Recognition of a CZB domain-containing protein by a helical minibinder

The target is a CZB domain-containing protein from Thiodiazotropha, possibly a single domain of it: MNTQIATAAEQQCTVADEINKNICSIKDSSKLNADEANSTAATVNSLGNLASTLQSVIQQFKFSGDSGLDFSAAKSAHLAWKARLRSFLDGLSSLSHEEAVSHHDCVLGKWYYSDGLDQYGDIPEMRSIEKPHQELHQLIKKIIEKKESGQSNEAEALYTKIAPLSSTIINLLEQVERSIDRDDKAA

The starting binder has 64 residues: SLNEEAKNLHQELKDFLDKMLGQEDNSEEGREKRIKEMEAFSKEQQKQYAKLSKKLEEQMKNLQ

The two are predicted to dock like this:
């Protein structure tokens, strides 16, 4: 009698433990599936933003004024920084640290400090590009440092400052282009 | 996985964009070639993005 009762109680405890383990495993699997779907949605959103950036680059190349390809390339490169940093912060890609942290080594900087200033350095807005361009790359450097040190919230806060600064640089480039067009018409 | 498909497409687009922005051929022929390459790549990417978005939508419905 007592042996049969003890054996049945042990089997019931074993089944209950198995059921509890199965419920915990299902719950963990459901959470992992939801996390994976949310991560995939974030990746797809980042892909969409990058595709929109490509469309903006195409438009810059197709509808440049007489200012030429160098302005289109410079503006396109800086249109792309917001999306590139978003992809880096999301863990989707690496950055070229040389290009990212130096305003001399990016597409705009290589042009600006060579032919750009030689051709257009007399235009005040052209010289005004240097300070916000340096500030942009200093900001990018800080974002990278914060992300790599595990301070992701601080990196995100700094990231919000990219778009206004990039817009300032692009607006200055467009003002230079307008000044070139006015000089051509006045001649 | 679906996330890996999305990451692969993202990496392909990033690599393509970096290539196009890094080209130094500033001739009119180089410009036209670059525009054509970008438009063709963008058209293919839009097809793959649409397929990926549909798969993700189905995955999200299955979690309910």
């Amino acid at each position: 009698m007592n042996t049969q009762i003890a054996t049945a109680a042990e089997q019931q405890c074993t089944v209950a433990d198995e059921i509890n383990k199965n419920i915990c495993s299902i719950k963990d699997s459901s959470k992992l599936n939801a996390d994976e779907a949310n991560s995939t949605a974030a990746t797809v959103n980042s892909l969409g933003n990058l595709a929109s950036t490509l469309q903006s680059v195409i438009q810059q190349f197709k509808f440049s004024g007489d200012s030429g390809l160098d302005f289109s390339a410079a503006k396109s490169a800086h249109l792309a920084w917001k999306a590139r940093l978003r992809s880096f912060l999301d863990g989707l890609s690496s950055l070229s640290h040389e290009e990212a942290v130096s305003h001399h080594d990016c597409v705009l900087g290589k042009w600006y400090y060579s032919d750009g200033l030689d051709q257009y350095g007399d235009i005040p807005e052209m010289r005004s590009i240097e300070k916000p361009h340096q500030e942009l790359h200093q900001l990018i450097k800080k974002i990278i440092e914060k992300k790599e040190s595990g301070q992701s919230n601080e990196a995100e806060a700094l990231y919000t400052k990219i778009a206004p600064l990039s817009s300032t640089i692009i607006n200055l480039l467009e003002q230079v282009e307008r000044s070139i067009d006015r000089d051509d018409k006045a001649a | 996985s679906l996330n890996e498909e999305a990451k692969n497409l993202h990496q392909e687009l990033k690599d393509f964009l970096d290539k196009m922005l890094g080209q130094e051929d500033n001739s009119e022929e180089g410009r036209e070639k670059r525009i054509k390459e970008m438009e063709a790549f963008s058209k293919e990417q839009q097809k793959q993005y649409a397929k990926l978005s549909k798969k993700l939508e189905e995955q999200m419905k299955n979690l309910q």

The site is long and mostly helical, with a hydrophobic stripe formed by target Val44, Leu47, Leu50, Leu54, Val57, Ile58 and Phe61. The binder covers this stripe with two helices and forms salt bridges beside it, from its Asp18 to target Arg84 and from its Glu39 to target Lys62. All structures and binding effects described here are predicted by computation rather than measured. Each round mutates the working design, the best binder so far, and is judged against it.

In round 1, p.Leu17Ala + p.Met38Ala is computed to be strongly unfavorable. Binder Leu17 and Met38 both rest on target Leu54, and Met38 also reaches target Val57, Ile58 and Phe61. The variant has no reliable binding pose, plausibly because alanines are too short to cover this patch.

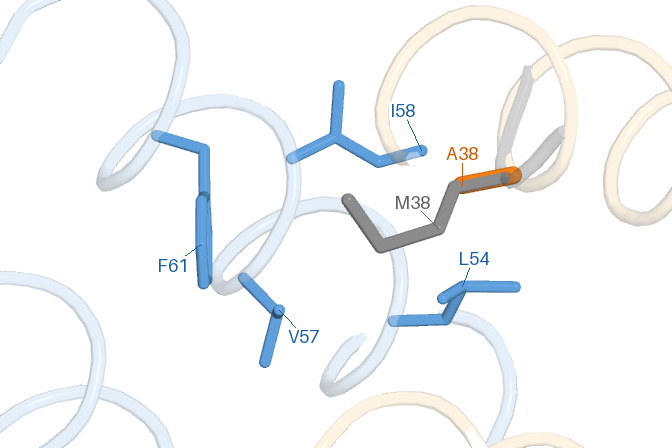
The p.Met38Ala mutation, old side chain gray and new orange, is shown with target Leu54, Val57, Ile58 and Phe61 in blue. Only one of the repeated predictions is pictured each time, with dashes for its possible hydrogen bonds; the text follows the consensus of the predictions, so the two can differ.

Round 2, p.Phe41Trp + p.Leu63Phe, is expected to reduce affinity greatly. Binder Phe41 only grazes target Leu54, while binder Leu63 lies against target Asn33 and Ala34. Either larger side chain might crowd its surroundings, but no dependable model of the complex emerges to show it.

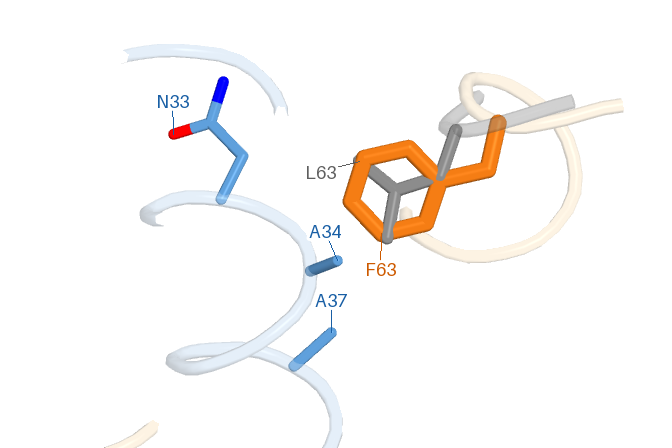
The p.Leu63Phe mutation is shown with target Asn33, Ala34 and Ala37.

Round 3 brings p.Lys14Leu + p.Leu52Ile, which is predicted to be advantageous. Binder Lys14 touches target Ser93 and hydrogen-bonds to the backbone of target Ser94, whereas the new leucine meets target Leu50, as binder Leu17 now does too. Binder Ile52 largely gives up its predecessor's contact with target Val44, and binder Leu13 and Leu21 lose target Leu47 and Ala77, respectively. Better burial of target Leu50 may outweigh these losses, though neither mutation is tested alone. Both enter the working design.

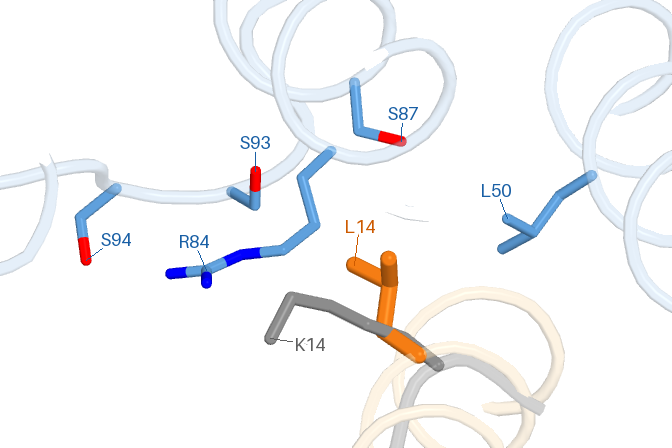
The p.Lys14Leu mutation is shown with target Leu50, Ser93 and Ser94.

In round 4, p.Leu13Ile + p.Asn26Arg is expected to enhance affinity. Binder Ile13 keeps target Leu50 and Leu54 but releases Ala51. In the binder's loop, Asn26 touches target Leu69 and hydrogen-bonds to target Asp70; the longer, positive arginine instead forms salt bridges with target Asp70 and Asp115. Binder Glu28 also ceases to lie near the like-charged target Asp66.

Along the stripe, binder Leu17 trades target Leu50 for Val57, and binder Phe41 gains target Leu54 as binder Met38 loses it. A better charge match is a reasonable explanation, but it cannot be separated from this repacking. Both mutations are carried forward.

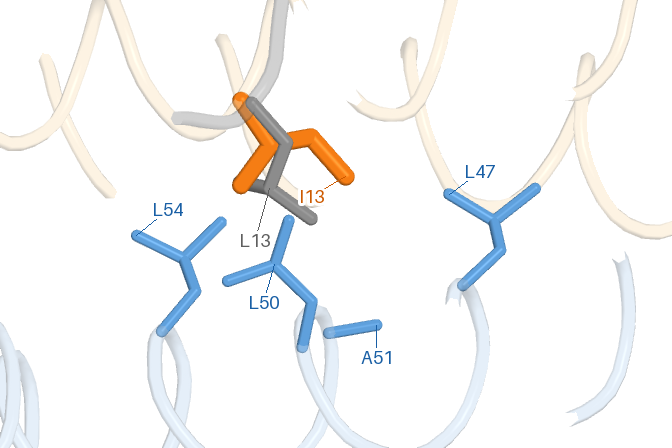
The p.Leu13Ile mutation is shown with target Leu47, Leu50, Ala51 and Leu54.

The pair in round 5, p.Leu17Met + p.Arg34Ile, is predicted to be tolerated, with little net change. Binder Met17 retains target Leu54 and exchanges Val57 for Leu50, while binder Ile34 touches target Phe61 as the arginine does. Binder Leu14 and Met38 gain target Arg84 and Val57, respectively, but binder Phe16 loses target Leu54. The exchanges appear to balance, and neither mutation is kept.

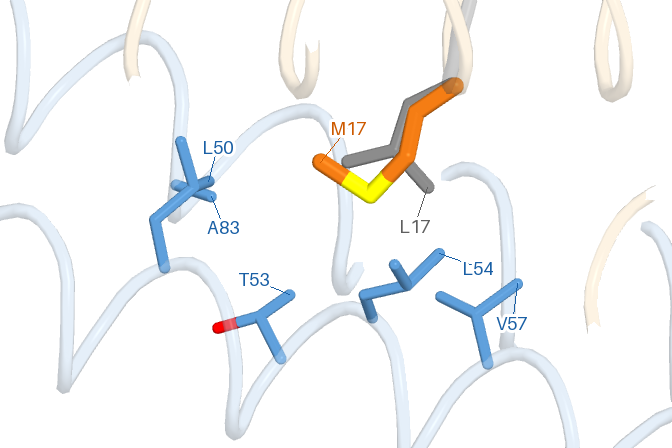
The p.Leu17Met mutation is shown with target Leu50, Leu54 and Val57.

Round 6, p.Ile35Ser + p.Met38Val, is predicted to be severely damaging. Binder Ile35 covers target Phe61 and Lys62, and binder Met38 covers target Ile58 and Phe61. The variant cannot be placed with confidence; a small polar serine and a shorter valine probably leave the aromatic ring poorly covered.

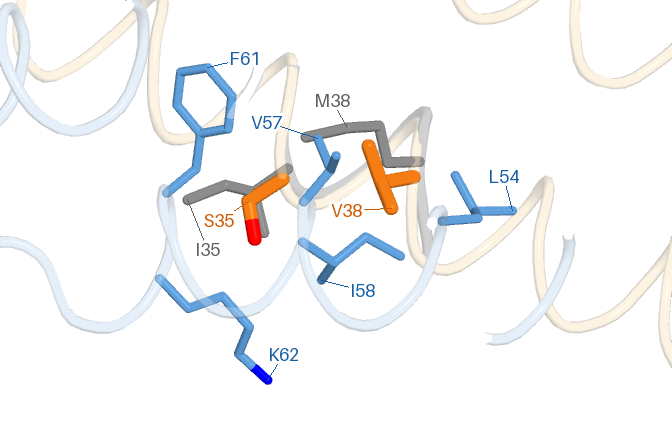
The p.Ile35Ser + p.Met38Val pair is shown with target Ile58, Phe61 and Lys62.

For round 7, p.Arg31Tyr + p.Leu56Phe is computed to be about neutral. Binder Arg31 hydrogen-bonds to the backbone of target Phe61 and Lys62 and touches target Leu69. Tyrosine offers a seemingly equivalent arrangement, lying against target Phe61, Leu69 and Ala73 and hydrogen-bonding to target Asp70. Binder Phe56 keeps target Thr40 and Ala41 but loses Val44. Elsewhere, binder Leu14 gains target Arg84, while binder Arg34 and Ile35 lose target Phe61 and Lys62, respectively. The working design is unchanged.

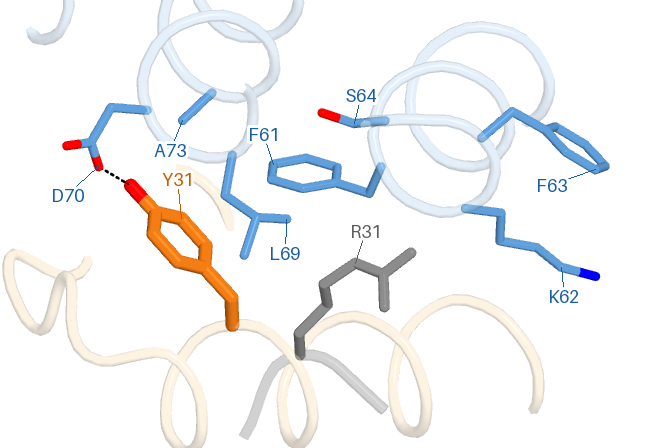
The p.Arg31Tyr mutation is shown with target Phe61, Lys62, Leu69, Asp70 and Ala73.

With p.Asn3Gly + p.Leu9Ile in round 8, affinity is expected to fall sharply. Binder Asn3 hydrogen-bonds to target Ser39 and Thr43, and binder Leu9 meets target Leu47. No convincing pose remains. Glycine cannot supply those side-chain bonds, and both it and the beta-branched isoleucine may weaken the helix.

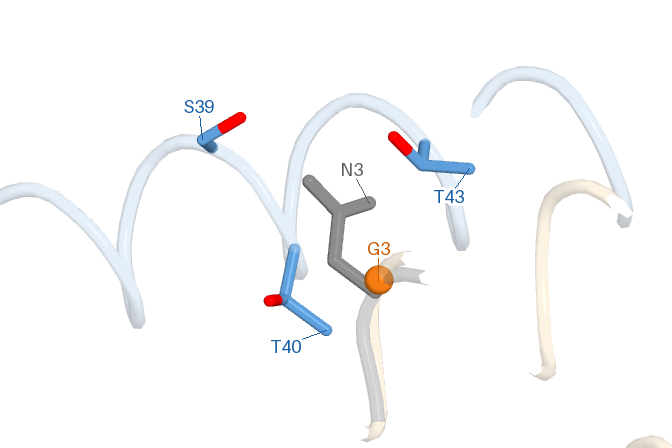
The p.Asn3Gly mutation is shown with target Ser39, Thr40 and Thr43.

Round 9, p.Ser1Asn + p.Glu39Tyr, is computed to be highly unfavorable. Binder Ser1 scarcely reaches target Glu36, whereas binder Glu39 pairs with target Lys62. Losing that salt bridge is the likelier cause, although the variant's placement is too uncertain to confirm it.

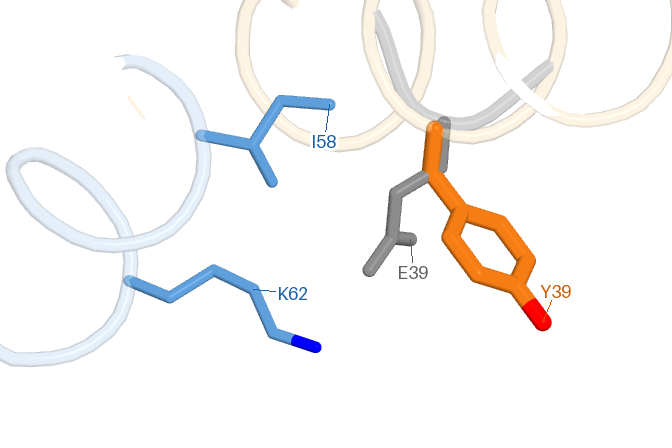
The p.Glu39Tyr mutation is shown with target Ile58 and Lys62.

In round 10, p.Gln11Leu + p.Glu39Gln is predicted to be very damaging. Binder Gln11 only brushes target Leu92 and Ser93. Glutamine at binder position 39 preserves glutamate's size, yet no trustworthy complex results. This suggests that target Lys62 needs a charged partner, though the new leucine may also contribute.

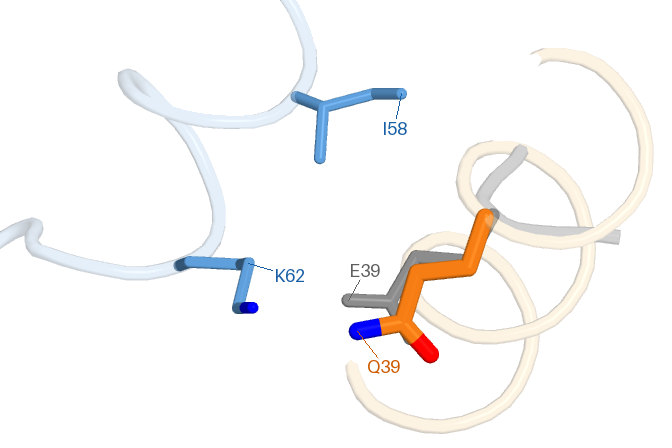
The p.Glu39Gln mutation is shown with target Ile58 and Lys62.

Round 11 introduces p.Asn3Leu + p.Arg26Phe, expected to reduce affinity substantially. Binder Leu3 touches target Ser39 but lacks asparagine's hydrogen bonds to it and to target Thr43. Binder Phe26 settles against target Leu69 and Ala73, forfeiting the salt bridges to target Asp70 and Asp115, and binder Ile13 loses target Leu54. Nonpolar contact seems a poor replacement for these polar pairings.

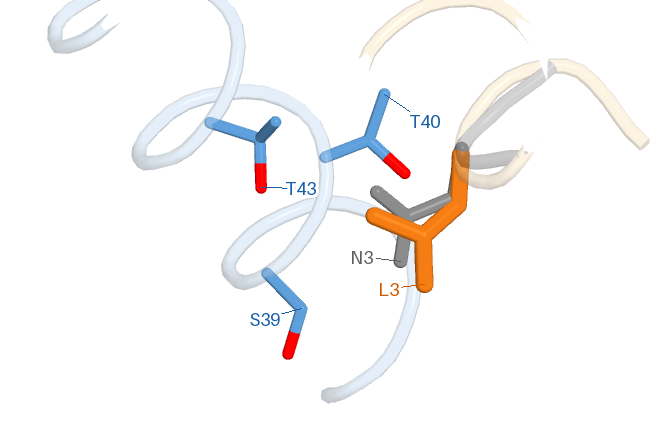
The p.Asn3Leu mutation is shown with target Ser39, Thr40 and Thr43.

For p.Leu14Tyr + p.Glu39Phe in round 12, the computed effect is strongly unfavorable. The binding geometry is left unresolved. Tyrosine may be too bulky where binder Leu14 meets target Leu50, and phenylalanine again removes the charge facing target Lys62.

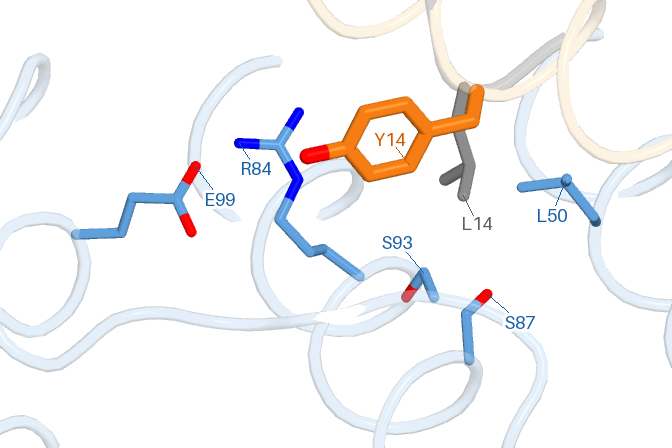
The p.Leu14Tyr mutation is shown with target Leu50, Arg84 and Ser87.

Round 13, p.His10Gln + p.Glu39Leu, is predicted to be severely damaging. Binder His10 nestles among target Ser46, Leu47, Leu50 and Leu92 and hydrogen-bonds to target Ser87. Glutamine may not fill the ring's place, but with no credible pose and the bridge to target Lys62 also removed, its share is unknown.

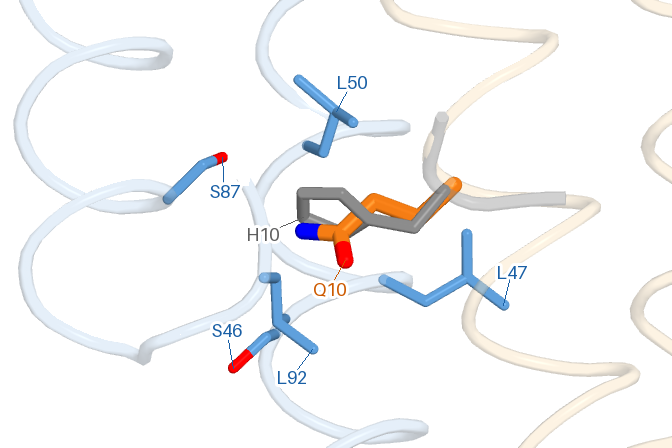
The p.His10Gln mutation is shown with target Ser46, Leu47, Leu50, Ser87 and Leu92.

In round 14, p.Asn3Gln + p.Leu63Thr is expected to reduce affinity greatly. Binder Gln3 preserves the hydrogen bonds to target Ser39 and Thr43 and now also lies against the latter, which binder Ala6 loses. Binder Thr63 makes no lasting contact where leucine covers target Asn33 and Ala34. Lost terminal packing or glutamine's extra length could matter, though the contacts only partly explain so large an effect.

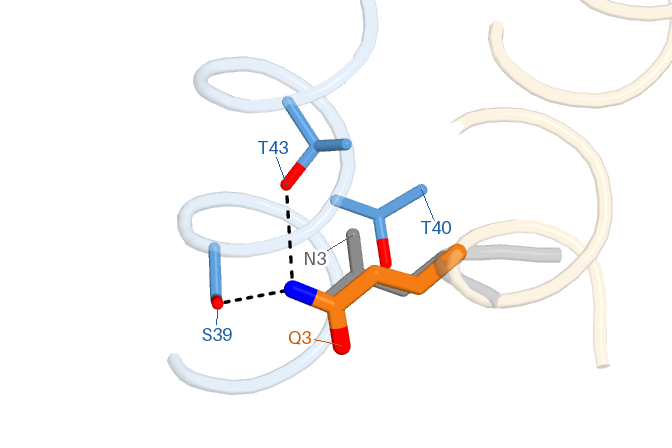
The p.Asn3Gln mutation is shown with target Ser39, Thr40 and Thr43.

Round 15 combines p.Lys7Trp + p.Leu17Tyr and is computed to be highly unfavorable. Binder position 7 moves from target Leu92 to Arg84 and Ser93, and position 17 keeps target Leu54 but swaps Val57 for Ser76. The whole binder shifts, perhaps to accommodate the rings. New contacts appear, including a salt bridge from binder Arg34 to target Asp66, but binder Asn3 and His10 lose their respective hydrogen bonds to target Ser39 and Ser87.

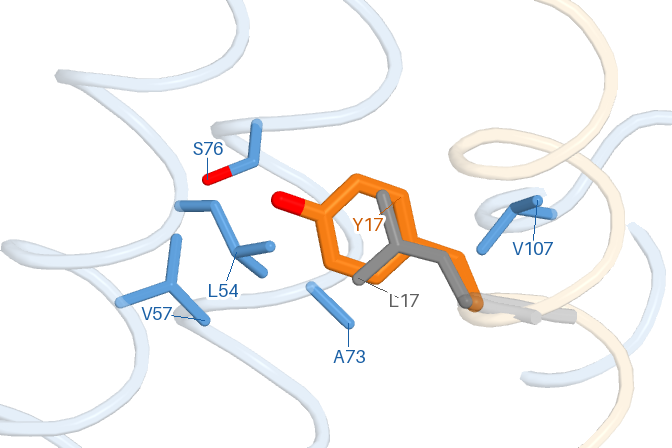
The p.Leu17Tyr mutation is shown with target Leu54, Val57 and Ser76.

In round 16, p.Gln11Asn + p.Ile35Leu is predicted to be very damaging. Binder Gln11 is peripheral, while binder Ile35 fits against target Phe61 and Lys62. Although both mutations are conservative, no reliable pose is found. Isoleucine's branching may matter, but the contacts do not establish why.

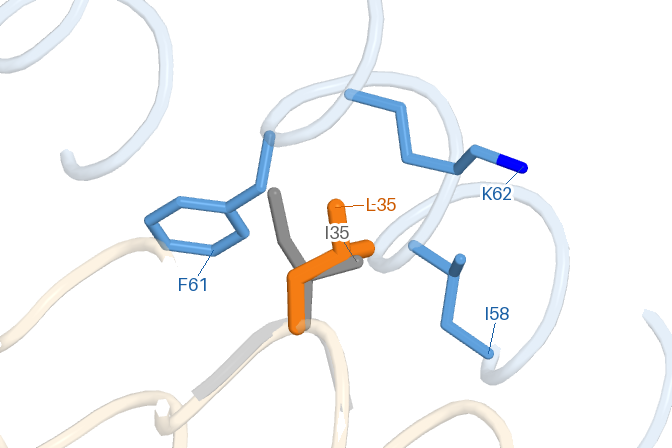
The p.Ile35Leu mutation is shown with target Ile58, Phe61 and Lys62.

The best design overall comes from round 4 and carries p.Leu13Ile + p.Lys14Leu + p.Asn26Arg + p.Leu52Ile. It is computed to be far more favorable than the starting binder, with a confidently modelled interface: SLNEEAKNLHQEILDFLDKMLGQEDRSEEGREKRIKEMEAFSKEQQKQYAKISKKLEEQMKNLQ

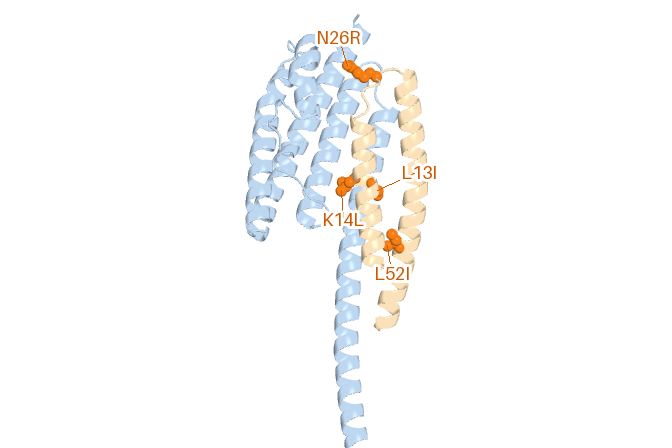
The whole final complex is shown with the target pale blue, the binder pale orange and the mutated side chains as orange spheres.

The predictions favor a binder that covers the target's stripe with closely fitted nonpolar side chains. Binder Ile13, Leu14 and Leu17 serve target Leu50, Leu54 and Val57, with methionine tolerated at position 17, while binder Ile35 and Met38 serve the patch around target Phe61. Binder Leu63 extends the packing to target Asn33 and Ala34. Around this core, they favor matched polar partners: binder Asn3 for target Ser39 and Thr43, binder His10 for target Ser87, binder Arg26 for target Asp70 and Asp115, and binder Glu39 for target Lys62. Binder positions 31, 34 and 56 appear more permissive.

Because every mutation comes paired with another, these preferences remain inferences. The predictions argue against shrinking or reshaping the binder's side chains at 35 and 38, placing bulky rings at 14 or 17, replacing Asn3, or removing the charge at 26 or 39.